The starting design was a 66-residue minibinder that laid two helices across a DUF5678 domain-containing protein from the Microgenomates group.

Target sequence: MTKYHKCFQEMLKENKDLFEKFKVVHDNFAQDRTKYKDEFNRVGEEVVTIIKRYENILCGHSENTGYAKFSSTLADKFWVEIRALYPRIDFVGIK

Starting binder: SSDELYQLAEKIKKIMDKILKVLKEVRAEEAKSGSEILKIIIEILIDILIVLYKIARKILEPFRSQ

Co-folded model of the target and the binder:
């Protein structure tokens, strides 16, 4: 199991209720953007905050955050895992 | 209009959905076979998803809330 996939699985496990709630809101938003936009953004902001926390742990745990090239690649692959579950997550915070 | 750019980003995300489905299928087959060719295909699909993500993010960024 890769480091970024392990981080992804730990994030889902430690925040299970939030990510389960977001799945419902995200899938509703995917079906009717206008109706669910406000709830999607509200819950999604919480989700993105947590994702960024785990991204920092993933990339900062190397104790050398100056390896931007390596950290960027690792962060990119972490986000691929997230987008596989929540394809519309990049719409969080869009007016 | 912002709705047109939102719709463009949505179309890109739909393309990404198709690629994600293919990625899932190729990962499952690689897990069974250990094929080095499938490992290469997986990395290519991941790289394509990263590029499409960055394009979609760039399209959406002007509309992000302050």
């Amino acid at each position: 199991m890769t480091k970024y996939h392990k981080c992804f699985q730990e994030m889902l496990k430690e925040n299970k209720d939030l990510f389960e709630k977001f799945k419902v809101v995200h899938d509703n938003f995917a079906q009717d953007r206008t109706k669910y936009k406000d709830e999607f953004n509200r819950v999604g902001e919480e989700v993105v905050t947590i994702i960024k926390r785990y991204e920092n742990i993933l990339c900062g745990h190397s104790e050398n955050t100056g390896y931007a090239k390596f950290s960027s690649t690792l962060a990119d692959k972490f986000w691929v895992e997230i987008r596989a579950l929540y394809p519309r997550i990049d719409f969080v915070g869009i007016k | 209009s912002s709705d047109e750019l939102y719709q463009l980003a949505e179309k890109i995300k739909k393309i990404m959905d198709k690629i994600l489905k293919v990625l899932k299928e190729v990962r499952a087959e690689e897990a069974k076979s250990g094929s080095e060719i499938l490992k290469i295909i997986i990395e290519i699909l991941i790289d394509i998803l990263i590029v499409l993500y960055k394009i979609a993010r760039k399209i959406l960024e002007p509309f992000r809330s302050q």

The binder covered a helical stretch of the target from D76 to A84 and the residues that followed, with its first helix also reaching target R33. All structures and outcomes here were computed, and none was measured in a laboratory. Each variant was compared with the incumbent, the best design so far.

The substitution L20H replaced a first-helix leucine that rested against target A84. The variant was predicted to be about as able to bind as the start. Histidine touched target V80 and R83 as well as A84, but the wider contact brought no evident benefit, and the start remained the incumbent.

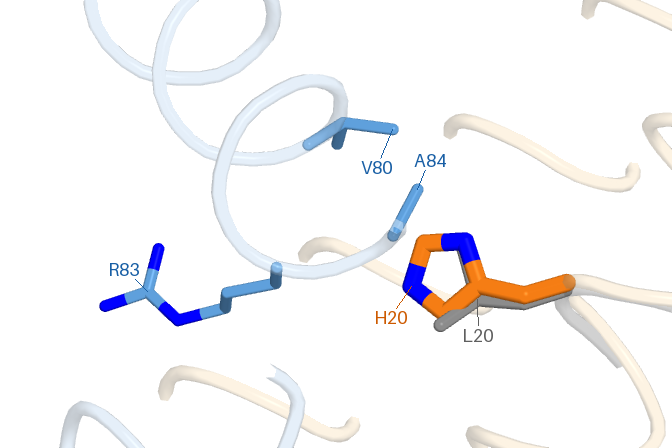
L20H is shown with the old side chain gray, the new one orange, and target V80, R83 and A84 blue. Dashes in these pictures mark polar contacts in a single prediction; the text counts only contacts that most of the models share.

L23Y and I46N altered a first-helix leucine with no steady partner and a second-helix isoleucine that grazed target Y4, K77 and V80. Modelled binding was neither tighter nor looser, and the pair was dropped. Tyrosine met target V80, asparagine stayed peripheral, and binder K24 gained a hydrogen bond to the backbone of target A84.

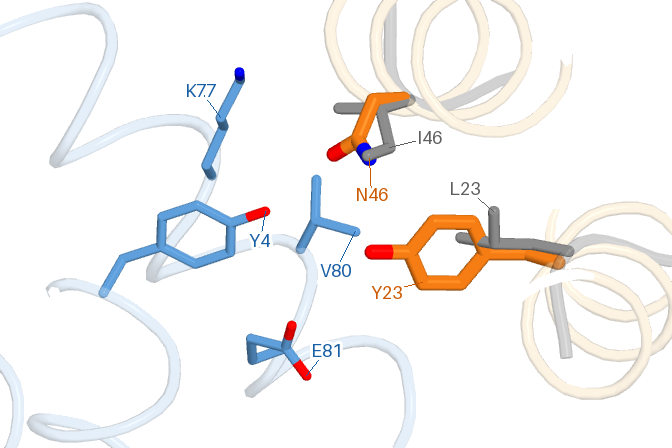
L23Y and I46N are shown with target Y4, K77, V80 and E81.

E10G removed a first-helix glutamate that lay against target F91 and formed a salt bridge with target R88. The binder was expected to attach less firmly. It could not be placed reliably, but losing the charge pair and introducing flexible glycine into a helix were both plausible causes.

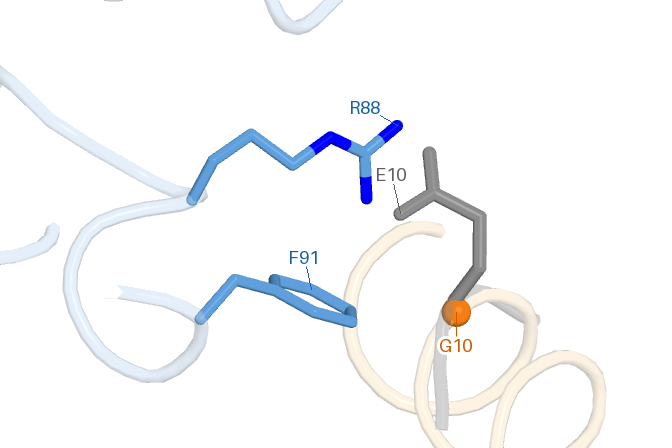
E10G is shown with target R88 and F91.

Y6F changed a first-helix tyrosine touching target R33, F91 and I94, while L60S changed a second-helix leucine touching target D90, F91 and I94. The prediction was reduced binding, with no dependable bound structure. Serine probably covered this hydrophobic patch poorly, although the missing tyrosine hydroxyl could also have mattered.

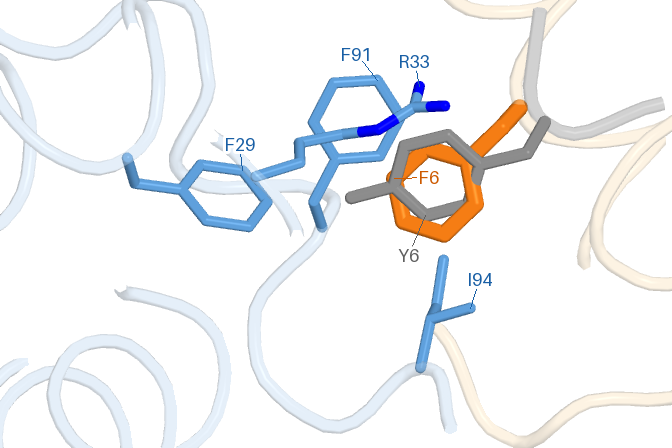
Y6F is shown with target F29, R33, F91 and I94.

K14Y replaced a first-helix lysine that brushed target R88, and R64N a second-helix arginine that hydrogen-bonded to the backbone of target D90 and V92. Modelling suggested a loss of affinity and left the new contacts uncertain. Asparagine may have been too short to reach that backbone, but neither substitution was tested alone.

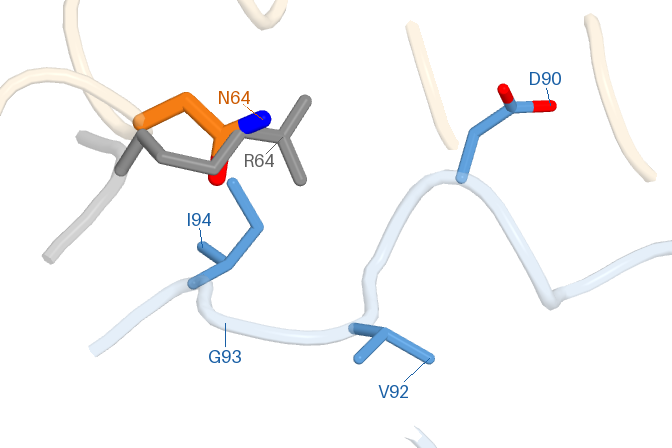
R64N is shown with target D90, V92, G93 and I94.

K13D reversed the charge of a first-helix lysine that paired with target D90 but lay near the positive target R83. Predicted binding was essentially unchanged, so lysine stayed. Aspartate formed a salt bridge with target R88, while binder E10 switched its bridge from that arginine to target R33, suggesting an even exchange of charge pairs.

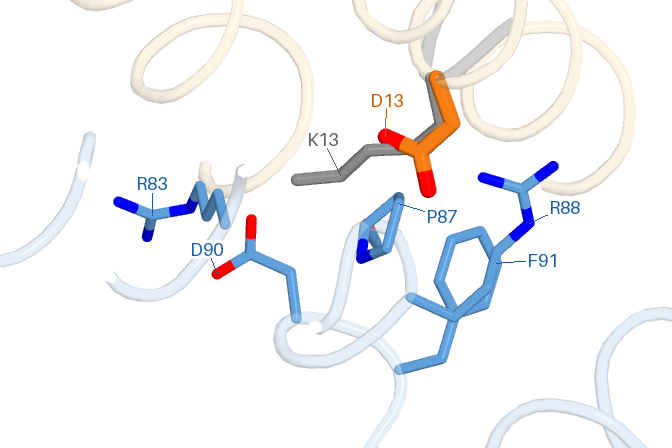
K13D is shown with target R83, P87, R88, D90 and F91.

D17E lengthened a first-helix acid paired with target R88, and L20H again replaced the leucine beside target A84. Together they gave a tighter predicted binder, which became the incumbent. Glutamate kept the salt bridge and reached target P87, while histidine again spanned target V80, R83 and A84. Because L20H alone had been neutral, the longer acid probably supplied the gain, by itself or together with histidine.

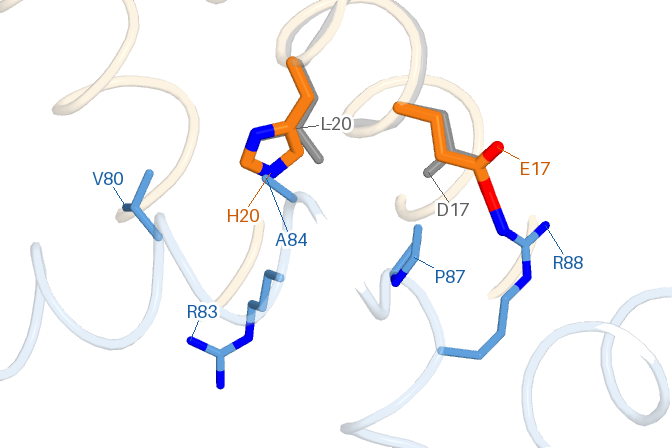
D17E and L20H are shown with target V80, R83, A84, P87 and R88.

A9L enlarged a first-helix alanine facing target F91, and L60A shortened the leucine on target D90, F91 and I94. The binder was expected to hold less firmly, and no trustworthy pose emerged. Crowding at position 9 or a cavity at position 60 could have disturbed the fit around target F91.

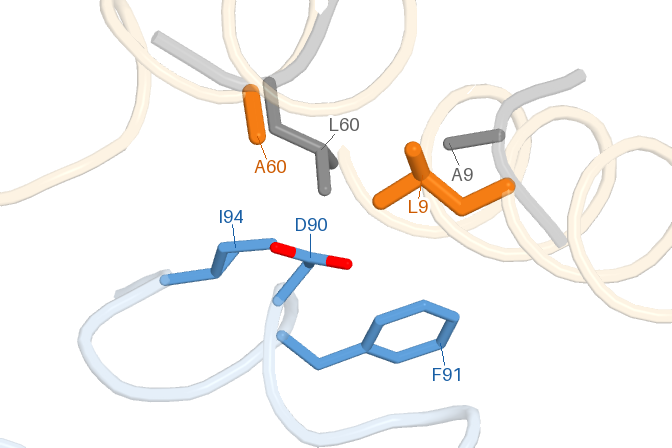
A9L and L60A are shown with target D90, F91 and I94.

In the second helix, E43D shortened a glutamate paired with target K77, and L49I reshaped a leucine touching target V80. The computed effect was weaker binding. With the bound arrangement uncertain, contacts could not explain why two conservative substitutions were costly.

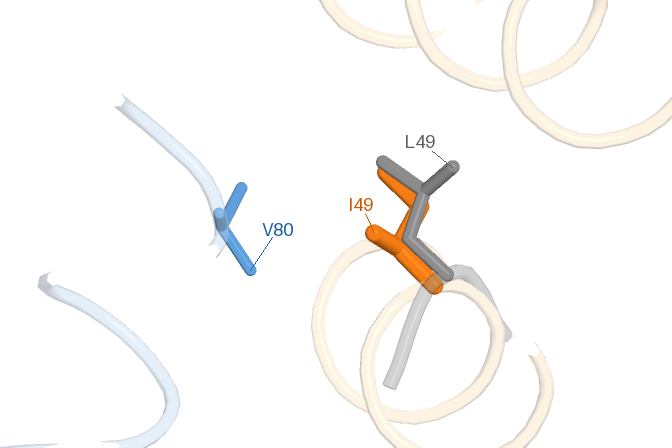
L49I is shown with target V80.

Y53Q replaced a second-helix tyrosine that, in the incumbent, leaned on target R83 without hydrogen-bonding to it. Modelling suggested a large gain in affinity, and the variant became the incumbent. Glutamine kept that contact and hydrogen-bonded to both target R83 and the backbone of target D76. Binder M16 also reached the arginine, although binder R27 lost its bridge to target E81. A flexible amide, able to donate and accept hydrogen bonds, apparently suited this site better than a bulky ring.

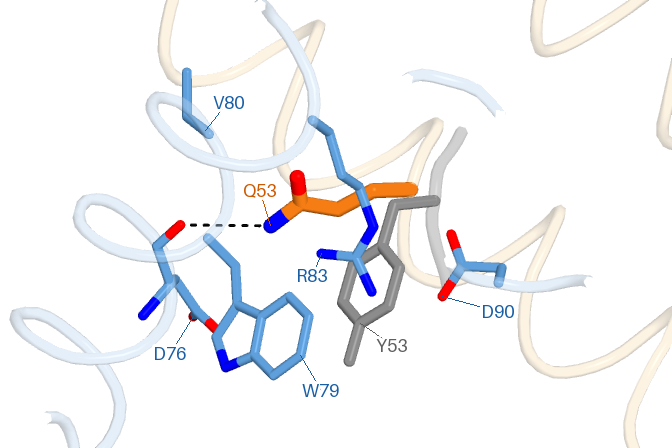
Y53Q is shown with target D76, W79, V80, R83 and D90.

A56V enlarged a second-helix alanine that made no lasting contact with the target. The variant was predicted to be less able to bind. Valine touched target D90, and binder M16 lost contact with target R83. Nonpolar bulk beside a carboxylate, or valine's poorer fit to a helix, may have been responsible.

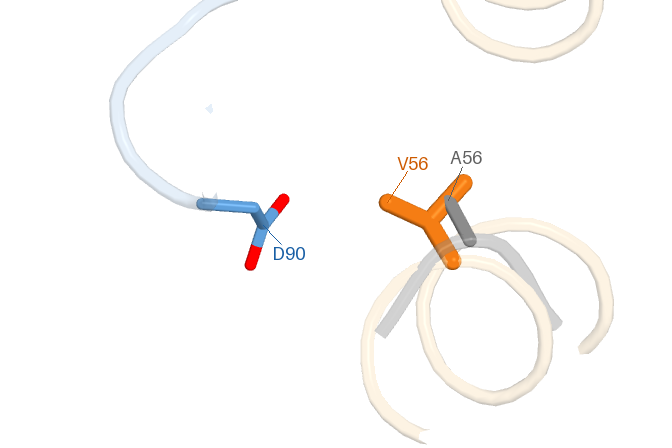
A56V is shown with target D90.

E43D, now alone, shortened the partner of target K77. Predicted binding was neither tighter nor looser, and glutamate stayed. Aspartate lost the salt bridge, while binder R27 regained its bridge to target E81, perhaps in compensation. This pointed to L49I as the likelier cause of the earlier pair's decline, although the incumbent had since changed.

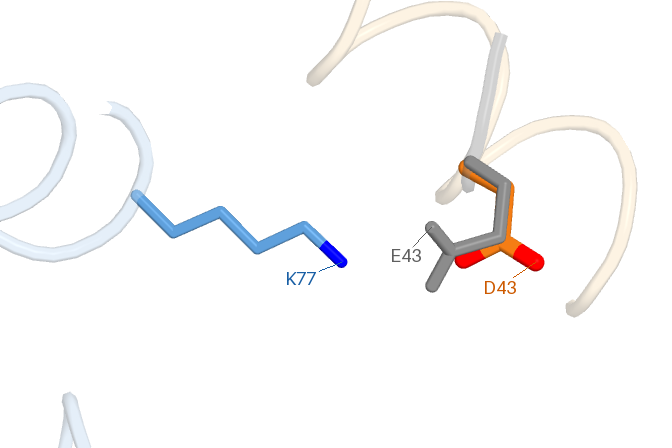
E43D is shown with target K77.

K14Q changed the lysine skimming target R88, and Q66W the terminal glutamine, which had no regular partner. The binder was expected to attach about as firmly, so neither was kept. Q14 remained marginal, whereas tryptophan lay against target E45, V48, V92 and G93. The contacts did not explain why this added surface brought no gain.

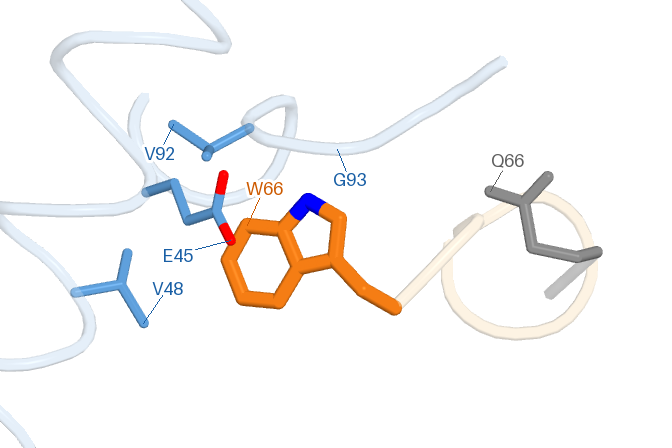
Q66W is shown with target E45, V48, V92 and G93, with the old binder laid onto the new pose.

F63V replaced a phenylalanine near the end of the second helix whose backbone hydrogen-bonded to that of target K95. The prediction was enhanced binding, and the substitution was carried forward. Valine settled against target I94 in place of that bond, while binder Y6 gained a hydrogen bond to target R33. The compact hydrophobic side chain may have let this end of the binder seat better.

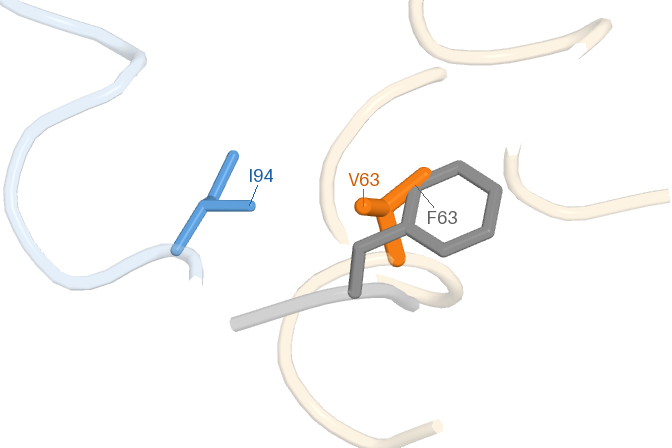
F63V is shown with target I94.

D3E lengthened a first-helix aspartate that by now had no steady partner, and K13T replaced the lysine touching target P87, D90 and F91. Modelling suggested a gain in affinity, and both entered the incumbent. Glutamate formed a salt bridge with target R33. Threonine lay against target P87 and R88, giving up the bridge to target D90 but removing a like charge near target R83. Either the longer reach or the relief of repulsion could have helped, though K13D had removed that positive charge without benefit.

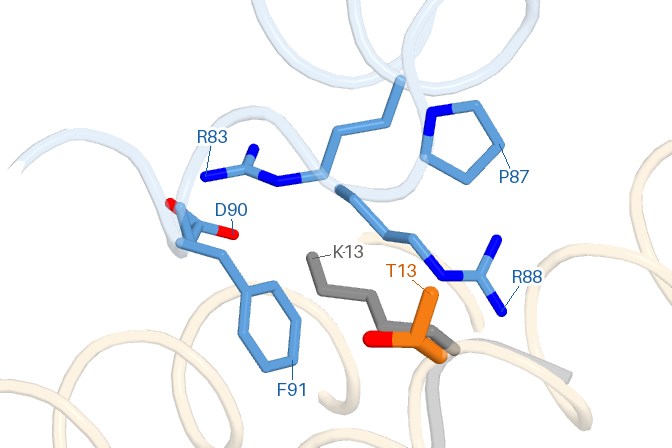
K13T is shown with target R83, P87, R88, D90 and F91.

H20Q replaced the histidine spanning target V80, R83 and A84. The variant was predicted to bind about equally well, and histidine stayed. Glutamine touched target A84 and hydrogen-bonded to the backbone of target V80, but binder Q53 lost its own bond there. Position 20 thus appeared tolerant.

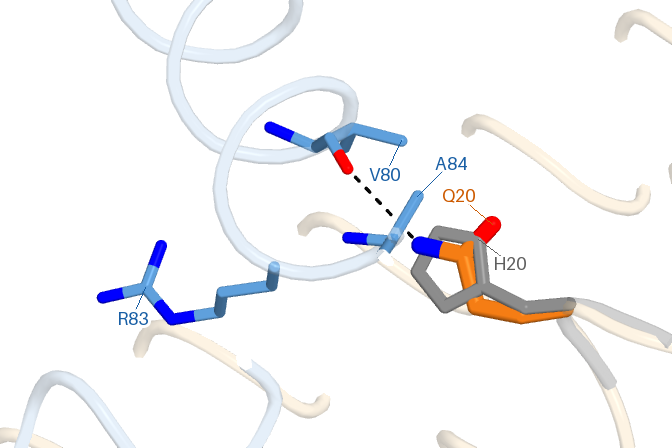
H20Q is shown with target V80, R83 and A84.

A9Y put a large ring in place of the alanine against target F91. The result was a looser predicted binder. Tyrosine hydrogen-bonded to target D90 and the backbone of target P87, but binder Y6 lost its hydrogen bond to target R33 and its contact with target I94. The ring probably displaced useful neighbors, consistent with the decline of the variant containing A9L.

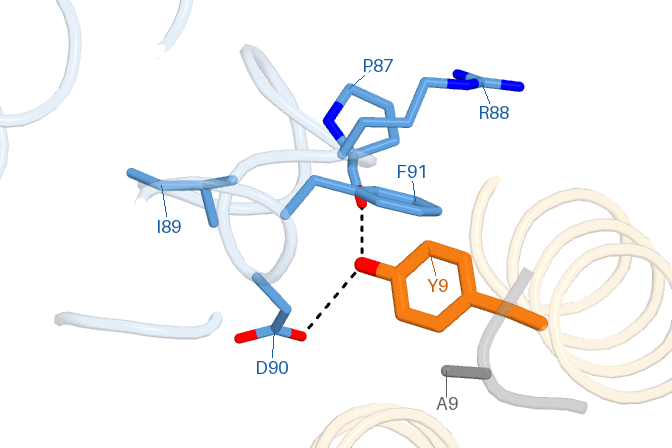
A9Y is shown with target P87, R88, I89, D90 and F91.

The best design carried D3E, K13T, D17E, L20H, Y53Q and F63V. It had a confidently modelled interface and was predicted to bind far better than the start.

Final binder: SSEELYQLAEKITKIMEKIHKVLKEVRAEEAKSGSEILKIIIEILIDILIVLQKIARKILEPVRSQ

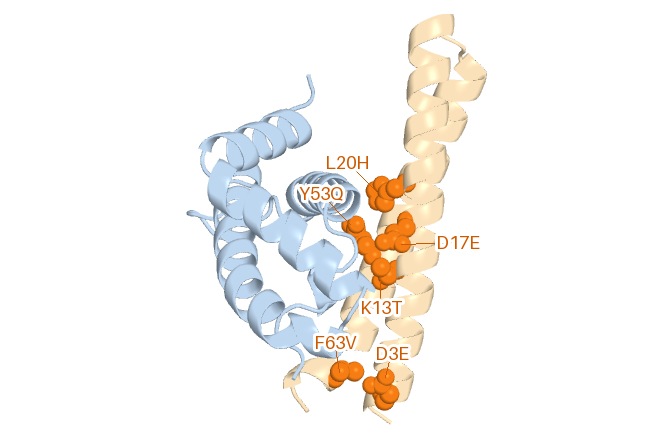
The final complex is shown with the target pale blue, the binder pale orange, and side chains that differ from the start as orange spheres.

For this target, the predictions most clearly favored glutamine over tyrosine at binder position 53, where an amide could bond to target R83 and the nearby backbone. Around target F91 and I94, they favored a close-fitting, largely hydrophobic surface of binder Y6, A9, L60 and V63. The best design also offered glutamates at positions 3, 10 and 17 to target R33 and R88, a small neutral residue at 13, leucine at 49 against target V80, and arginine at 64 to reach the target backbone, although several of these preferences rested on paired substitutions. The predictions argued against extra bulk at 9 or 56 and glycine at 10, and less certainly against shortening 60 or 64 or placing isoleucine at 49. Additional contacts at 20, 23 or 66 were not enough to improve predicted binding.